The target is NADH dehydrogenase [ubiquinone] 1 alpha subcomplex subunit 2, an accessory subunit of mitochondrial complex I. The site spans a helical face, the neighbouring strands and their loops, and our binder is an antibody Fv.

Target sequence: MAARALKFPSHLKELRIHLCQKSPASQGVRDFIEKSYVDLKKTNPSTPILIRECSGVNPKVWARFEMGRESSVSLDGLKMDQVSSSINTLVQQR

Starting design: VH: EVQLVQSGAEVKKPGSSVKVSCKASGGRFGFSFVSWVRQAPGQGLEWMGVILAIGGEKDYAQKFQGRVTITADESTSTAYMELSSLRSEDTAVYYCARRALFSEKDGVPYWGQGTLVTVSS VL: NFMLTQPHSVSESPGKTVTISCTRSSGDIEGGYVQWYQQRPGSAPTTVIYRNDERPSGVPDRFSGSIDSSSNSASLTISGLKTEDEADYYCQSQDIETDVRVFGGGTKLTVL

Computed backbone of the complex, before any changes:
């Protein structure tokens, strides 16, 4: 599957995924984590992939790159495959 | 039903290390957060750190950074907390607490029974 | 990091209602779920409220939780007090930015 094949670039230092434990807006993110987290971590063992759950949070993913630069993308209402595509696009940014 | 069973009480000398185990039964262990919390005699609850059992991502309280190591073993459904360079003020009951990801039923934090660690010369 | 402040002790008579406050020092109380734990002497804590206001199975509905953004606080309310409610109560929350978990100092509830 696409998430298993996704290799992070070396300049990506950390991925942080924010989601709500219950909301429909985060369902695709929860599905993505459940299906893809293990393979993604196996492919990228040295890159932290942090999961942050909180009440009322709109789902979002943050990428931290070299020199502390950060970018984010909303995952609000996305389906699992769209979540995977959005993360891939985000982590490839220079 | 989720149960957490911790290893037995320990008596340690200052300067040594202790490793406490927390075995979970019920639920999906890998997709859960396990926290370690301690309570010194007559005192309140003090958070030490947390691990996401799948993948091993962890955070520690600043006070314990450098002395605590939290790990998890999915194959045995067991989390561990190791505290090094023990001092008398580390005498406390050490608890694990588990919360599952993504499930209303499993979103309830459940606590282990506690492990008394006594540090004395 | 932030602190959670609770009253040191509260007391009330059987059958009455008590409210235990939990005030967050910085950042919004809404920025993290609040849990409430009950600890009887000699026992491990147990969860009486999670996700701000939800009760685990087996917890009586006389236990309720709430959030108040204007005072930046959470509250545990116990109505119809019974002598078995006498315990220490702790609030706990977390910061989404660091996933650091913070406990309040605890409140000793005495049922007279």
């Amino acid at each position: 599957m696409a998430a298993r094949a996704l290799k992070f670039p070396s300049h990506l230092k950390e991925l942080r995924i924010h989601l709500c434990q219950k909301s429909p807006a985060s369902q695709g993110v929860r599905d993505f984590i459940e299906k893809s987290y293990v393979d993604l971590k196996k492919t990228n063992p040295s890159t932290p992939i942090l999961i942050r759950e909180c009440s009322g949070v709109n789902p979002k993913v943050w990428a931290r790159f070299e020199m502390g630069r950060e970018s984010s993308v909303s995952l609000d209402g996305l389906k699992m495959d769209q979540v995977s595509s959005s993360i891939n696009t985000l982590v490839q940014q220079r | 039903e989720v149960q957490l069973v911790q290893s037995g009480a320990e008596v340690k000398k200052p300067g040594s290390s202790v490793k406490v185990s927390c075995k979970a039964s019920g639920g999906r262990f890998g997709f859960s957060f396990v926290s370690w919390v301690r309570q010194a005699p007559g005192q309140g609850l003090e958070w030490m750190g947390v691990i996401l059992a799948i993948g091993g991502e962890k955070d520690y309280a600043q006070k314990f950074q450098g002395r605590v190591t939290i790990t998890a073993d999915e194959s045995t459904s067991t989390a561990y907390m190791e505290l090094s360079s023990l001092r008398s003020e580390d005498t406390a009951v050490y608890y694990c607490a588990r919360r599952a990801l993504f499930s209303e039923k499993d979103g309830v934090p459940y606590w282990g029974q506690g492990t008394l660690v006594t540090v004395s010369s | 990091n932030f602190m959670l402040t609770q009253p040191h002790s509260v007391s009330e008579s059987p059958g009455k209602t008590v409210t235990i406050s939990c005030t967050r020092s910085s950042g919004d109380i809404e920025g993290g779920y609040v849990q409430w734990y009950q600890q009887r002497p000699g026992s491990a804590p147990t969860t009486v409220i999670y996700r701000n206001d939800e009760r685990p199975s087996g917890v009586p509905d006389r236990f309720s939780g709430s959030i108040d953004s204007s005072s930046n606080s959470a509250s545990l309310t116990i109505s119809g007090l019974k002598t078995e409610d006498e315990a220490d109560y702790y609030c706990q929350s977390q910061d989404i930015e660091t996933d650091v978990r913070v406990f309040g100092g605890g409140t000793k509830l005495t049922v007279l």

Numbering runs sequentially along each chain. Binder residues carry VH or VL, and bare residues belong to the target. Every structure here is computed, and every verdict on binding comes from a prediction about the interface, not a measurement.

## Trial 1: VH 57 and 101

VH E57, in CDR-H2, forms a salt bridge with K41, hydrogen-bonds to the I49 backbone and lies against P48, I49 and L50. VH L101, in CDR-H3, touches I51 and E53. Would VH E57->V with VH L101->R be a gain or a loss for binding?

A large predicted loss. The model cannot place this variant reliably. Removing a salt bridge and putting a charge beside I51 could both hurt, but we cannot separate them.

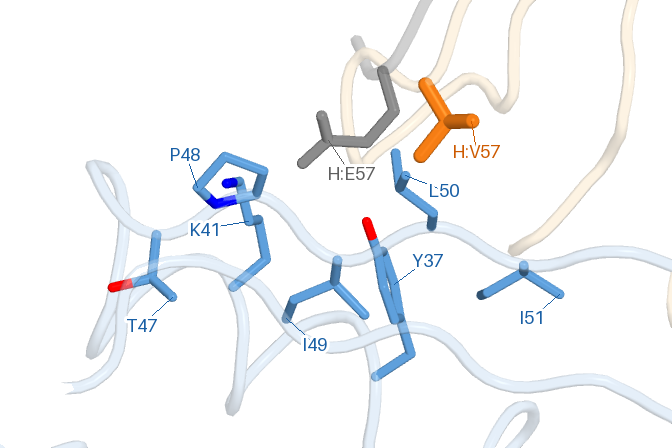
VH E57->V near K41, P48, I49 and L50, with the old side chain gray, the new one orange and target residues blue. These views use one predicted model apiece and draw its polar contacts as dashes; the discussion ignores those that don't recur across predictions.

## Trial 2: VL 32

VL G32, in CDR-L1, just grazes C54. Would the VL G32->A variant bind more weakly than the starting design, or more strongly?

More strongly, the prediction says, and it becomes the running best. The alanine only brushes S55, but VL G31 gains a backbone hydrogen bond there, and VH F31 reaches I33, while VL I96 leaves H18. Alanine, being less flexible, may steady the loop.

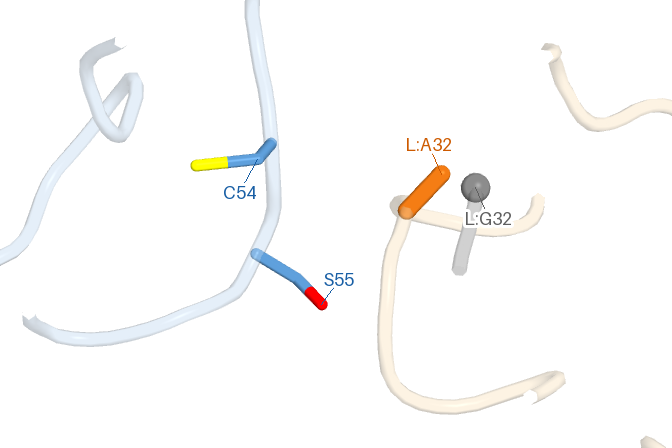
VL G32->A beside C54 and S55.

## Trial 3: VH 31

VH F31, in CDR-H1, now rests on the helix at I33, E34 and Y37. Can you tell me whether VH F31->H damages the interface?

Yes, predicted binding suffers. Histidine only skims I33, E34 and V38, so the smaller, more polar ring probably covers this surface less well.

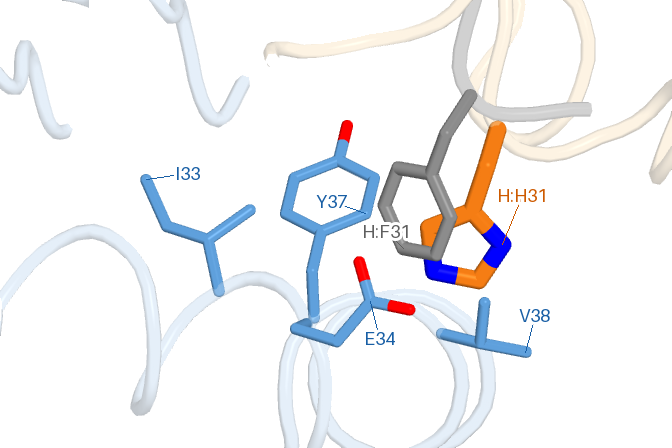
VH F31->H with I33, E34, Y37 and V38.

## Trial 4: VH 31 and VL 33

While VH F31 meets the helix, VL Y33 in CDR-L1 lies against C20, Q21 and S55. Tell me, does VH F31->N with VL Y33->A compromise binding?

Yes, severely, by the prediction. No dependable complex emerges. Losing both aromatic rings presumably strips away packing, though neither change can be blamed alone.

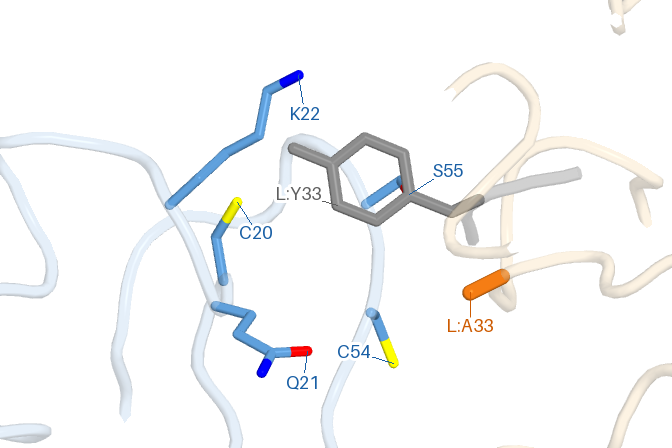
VL Y33->A near C20, Q21 and S55.

## Trial 5: VL 33

Take that tyrosine by itself, on C20, Q21 and S55. Would VL Y33->H be a gain or a loss?

Neither one: computed binding is about the same, and we keep tyrosine. Histidine retains Q21 and S55 and hydrogen-bonds to the latter, perhaps offsetting the lost C20 contact. VH F31 meanwhile trades I33 and E34 for V38.

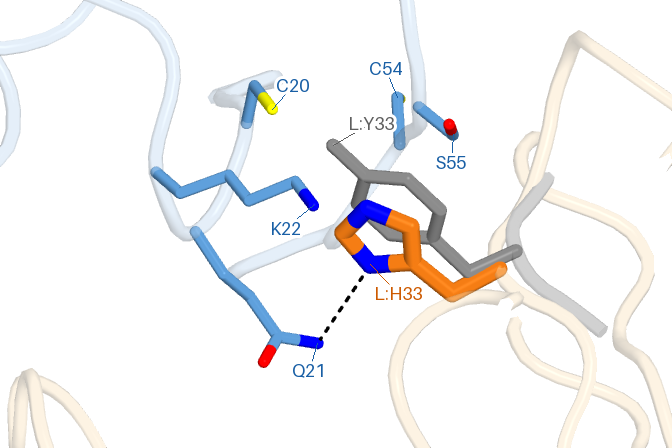
VL Y33->H near C20, Q21 and S55.

## Trial 6: VL 33

VL Y33->F removes only the hydroxyl from the ring that meets those loops. Would this variant bind more weakly than the running best, or more strongly?

Probably neither; they are modelled as roughly equal. Phenylalanine keeps tyrosine's partners and adds K22, while VL R51 stops packing against K22 and VH F31 shifts from I33 to V38. The hydroxyl seems dispensable.

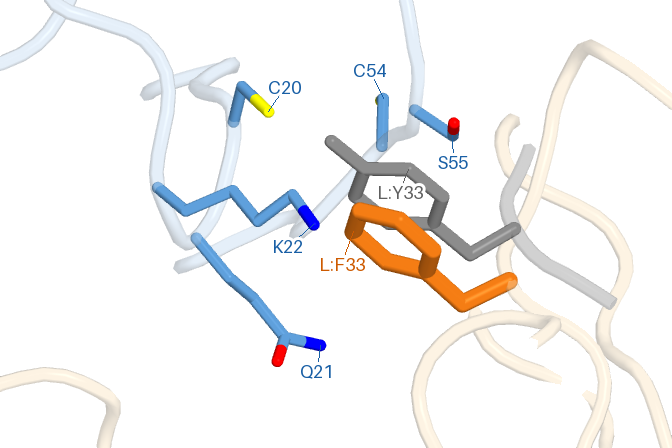
VL Y33->F with C20, Q21, K22 and S55.

## Trial 7: VH 31

VH F31 touches acidic E34 as well as I33 and Y37. Can you say whether VH F31->K harms the interface?

Yes, binding is expected to suffer. Lysine makes a salt bridge with E34 and hydrogen-bonds to its backbone, and VH F102 gains contacts with Q21 and E53. Apparently these do not repay the loss of the ring's packing.

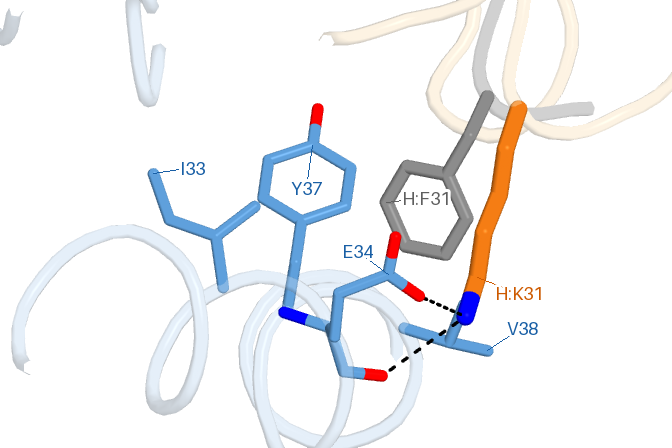
VH F31->K beside I33, E34 and Y37.

## Trial 8: VH 57

VH E57 holds K41 and the I49 backbone while leaning on P48 and L50. Does VH E57->L compromise binding?

Yes, the predicted loss is large. Leucine keeps only L50, and VH L52 comes away from I51. This position seems to need the carboxylate's polar bonds, which valine could not supply either.

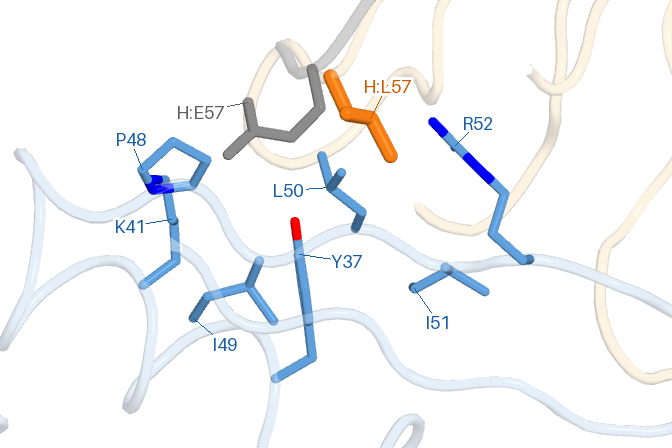
VH E57->L among K41, P48, I49 and L50.

## Trial 9: VL 33

VL Y33->M replaces the ring on C20, Q21 and S55 with a flexible chain. Is that a gain or a loss?

Neither, as modelled, so the running best stands. Methionine settles against E53 instead, and VL R51 loses its packing with Q21. A sizeable side chain apparently has several workable arrangements here.

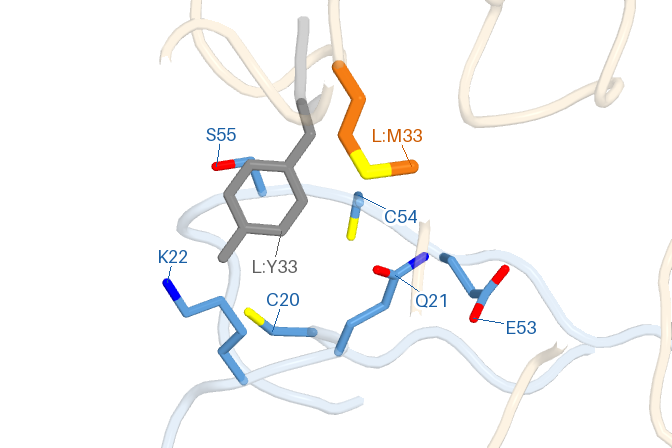
VL Y33->M with Q21, E53 and S55.

## Trial 10: VH 102 and VL 97

VH F102, in CDR-H3, sits against R30, I33 and E34. VL E97, in CDR-L3, hydrogen-bonds through its backbone to R52. Would VH F102->D with VL E97->Q bind more weakly or more strongly?

Far more weakly, we predict, with no trustworthy structure to inspect. Aspartate near nonpolar I33 and acidic E34 is a natural suspect, since glutamine could keep a backbone bond, but neither change is tested alone.

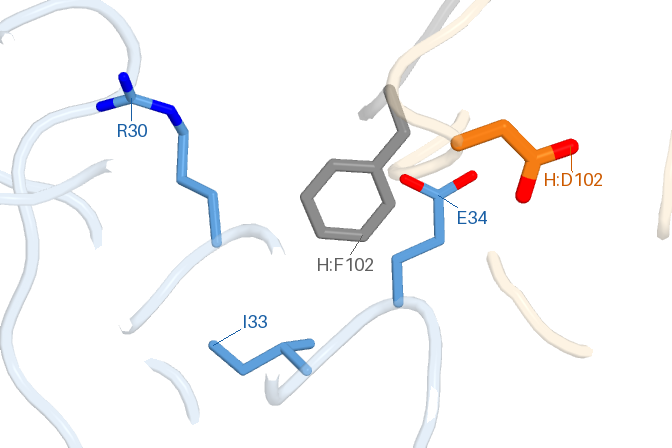
VH F102->D near R30, I33 and E34.

## Trial 11: VH 31 and 102

Both these phenylalanines touch I33 and E34, and VH F31->Y with VH F102->W enlarges both. Could you tell me whether that damages the interface?

Yes, computed binding declines. Tyrosine contacts I33, Y37 and V38 and hydrogen-bonds to the I33 backbone. Tryptophan covers L19, Q21, R30 and I33, and VL Y33 reaches K22. Both new rings leave E34, but the contacts do not clearly explain the decline.

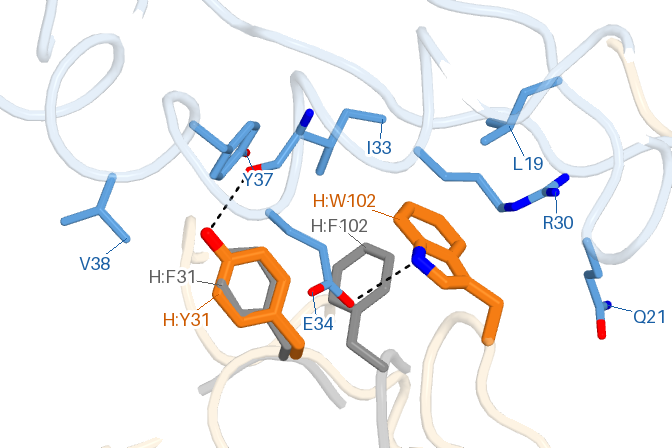
VH F31->Y and VH F102->W around L19, R30, I33 and Y37, with the old binder laid onto the new pose.

## Trial 12: VL 99

VL D99, in CDR-L3, lies against R52 and forms a salt bridge with it. Tell me, does VL D99->N compromise binding?

It doesn't; it strengthens predicted binding and joins the running best. Asparagine keeps the packing without the salt bridge, so the contacts leave the gain unexplained. Perhaps the charge is redundant, since VH D59 also pairs with R52.

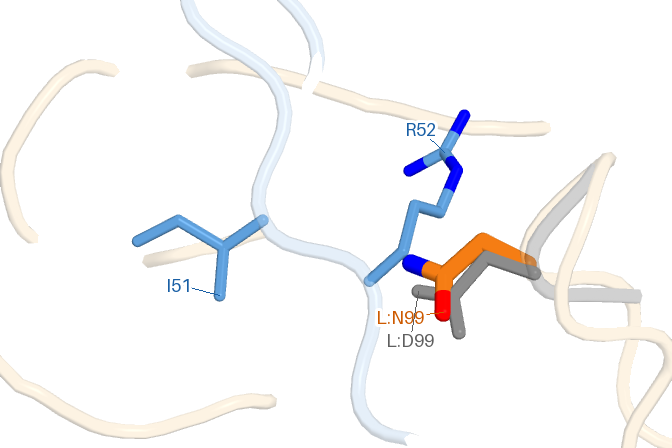
VL D99->N beside I51 and R52.

## Trial 13: VH 55

VH G55, in CDR-H2, scarcely reaches Y37 and K41. Would VH G55->Q be a gain or a loss?

A predicted loss. Glutamine does pack against both, but VH E57 loses its hydrogen bond to the I49 backbone. The added bulk may disturb that important neighbour.

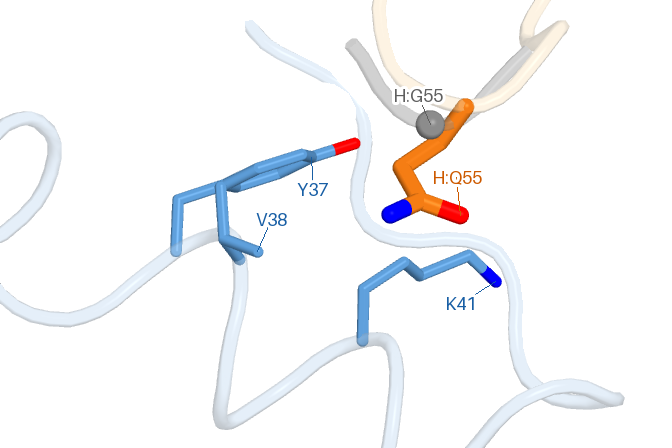
VH G55->Q near Y37, V38 and K41.

## Trial 14: VH 54 and VL 96

VH I54, in CDR-H2, rests on Y37 and V38, and VL I96, in CDR-L3, on C54. Would VH I54->M with VL I96->V bind more weakly than the running best, or more strongly?

More strongly, as computed, and both changes carry forward. Methionine keeps the same partners, while valine adds E53. VH F102 trades E34 for L19 and Q21, and VH F31 loses I33 and Y37. The binder may seat itself better overall, though neither change can claim the credit.

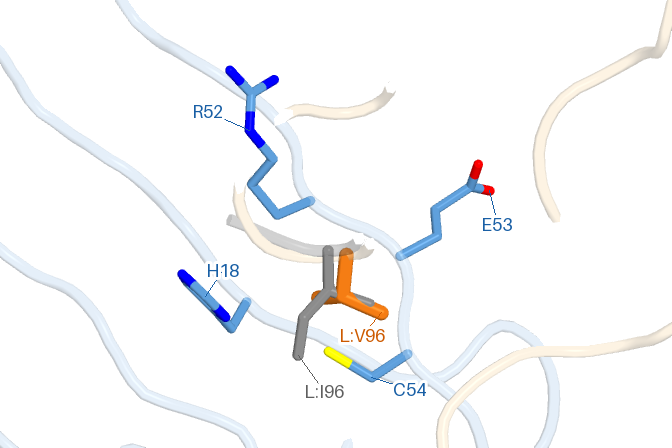
VL I96->V with H18, R52, E53 and C54.

## Trial 15: VL 31

VL G31, in CDR-L1, bonds to S55 backbone to backbone. Can you tell whether VL G31->E damages the interface?

No, predicted binding holds about level, and glycine stays. The bond survives, plausibly because it needs no particular side chain, although VL E30 loses its own bond to S55 and VL V96 leaves E53.

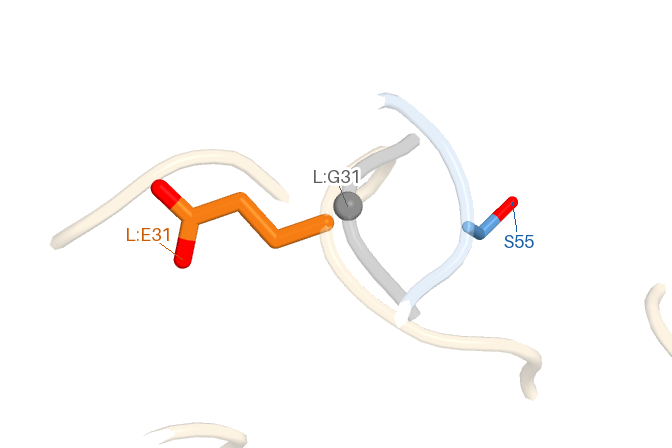
VL G31->E beside S55.

## Trial 16: VH 102

VH F102 now spans L19, Q21, R30 and I33. Does VH F102->L compromise binding?

Yes, modelled binding weakens. Leucine touches R30, I33 and E34 but misses L19 and Q21, while VH L101 replaces VL V96 against E53. Given the tryptophan variant too, shape probably matters here beyond hydrophobicity.

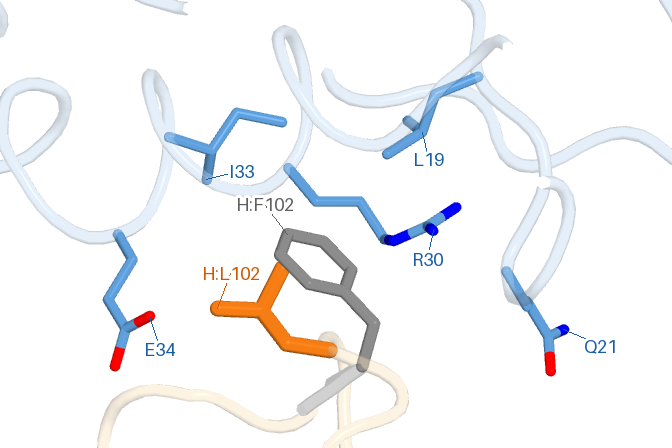
VH F102->L among L19, Q21, R30, I33 and E34.

## What the predictions favor

The best design carries VH I54->M, VL G32->A, VL I96->V and VL D99->N, and is predicted to bind far better than the start.

Final design: VH: EVQLVQSGAEVKKPGSSVKVSCKASGGRFGFSFVSWVRQAPGQGLEWMGVILAMGGEKDYAQKFQGRVTITADESTSTAYMELSSLRSEDTAVYYCARRALFSEKDGVPYWGQGTLVTVSS VL: NFMLTQPHSVSESPGKTVTISCTRSSGDIEGAYVQWYQQRPGSAPTTVIYRNDERPSGVPDRFSGSIDSSSNSASLTISGLKTEDEADYYCQSQDVETNVRVFGGGTKLTVL

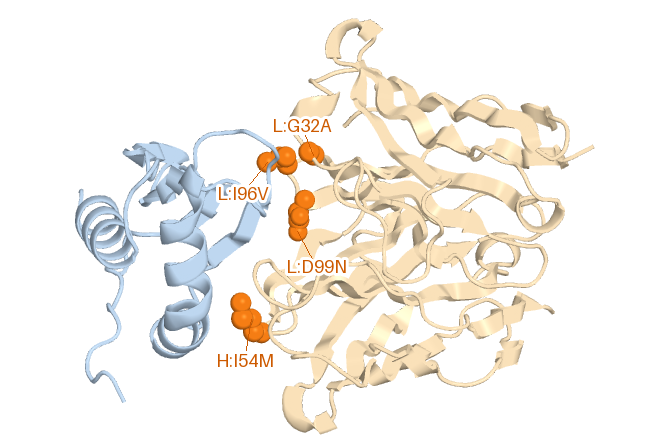
The whole final complex, with the target pale blue, the binder pale orange and side chains that differ from the start as orange spheres.

So what does this target want? Along its helix, the predictions favor nonpolar packing: phenylalanine at VH 31 and VH 102, and methionine at VH 54, tested only alongside valine at VL 96. They strongly favor glutamate at VH 57, facing K41 and the I49 backbone, with glycine nearby at VH 55.

Other salt bridges persist but are never varied: VH R28 with E34, VH D59 with R52, VH R99 with E53 and VL E54 with K22. VL also grips through backbone hydrogen bonds, and does better with alanine at VL 32 and neutral asparagine at VL 99. VL 33 accepts several sizeable side chains.

The predictions argue against nonpolar replacements at VH 57, polar ones at VH 31, bulk at VH 55, shrinking VH F102, and enlarging both phenylalanines together. An added salt bridge or contact does not by itself make a better design.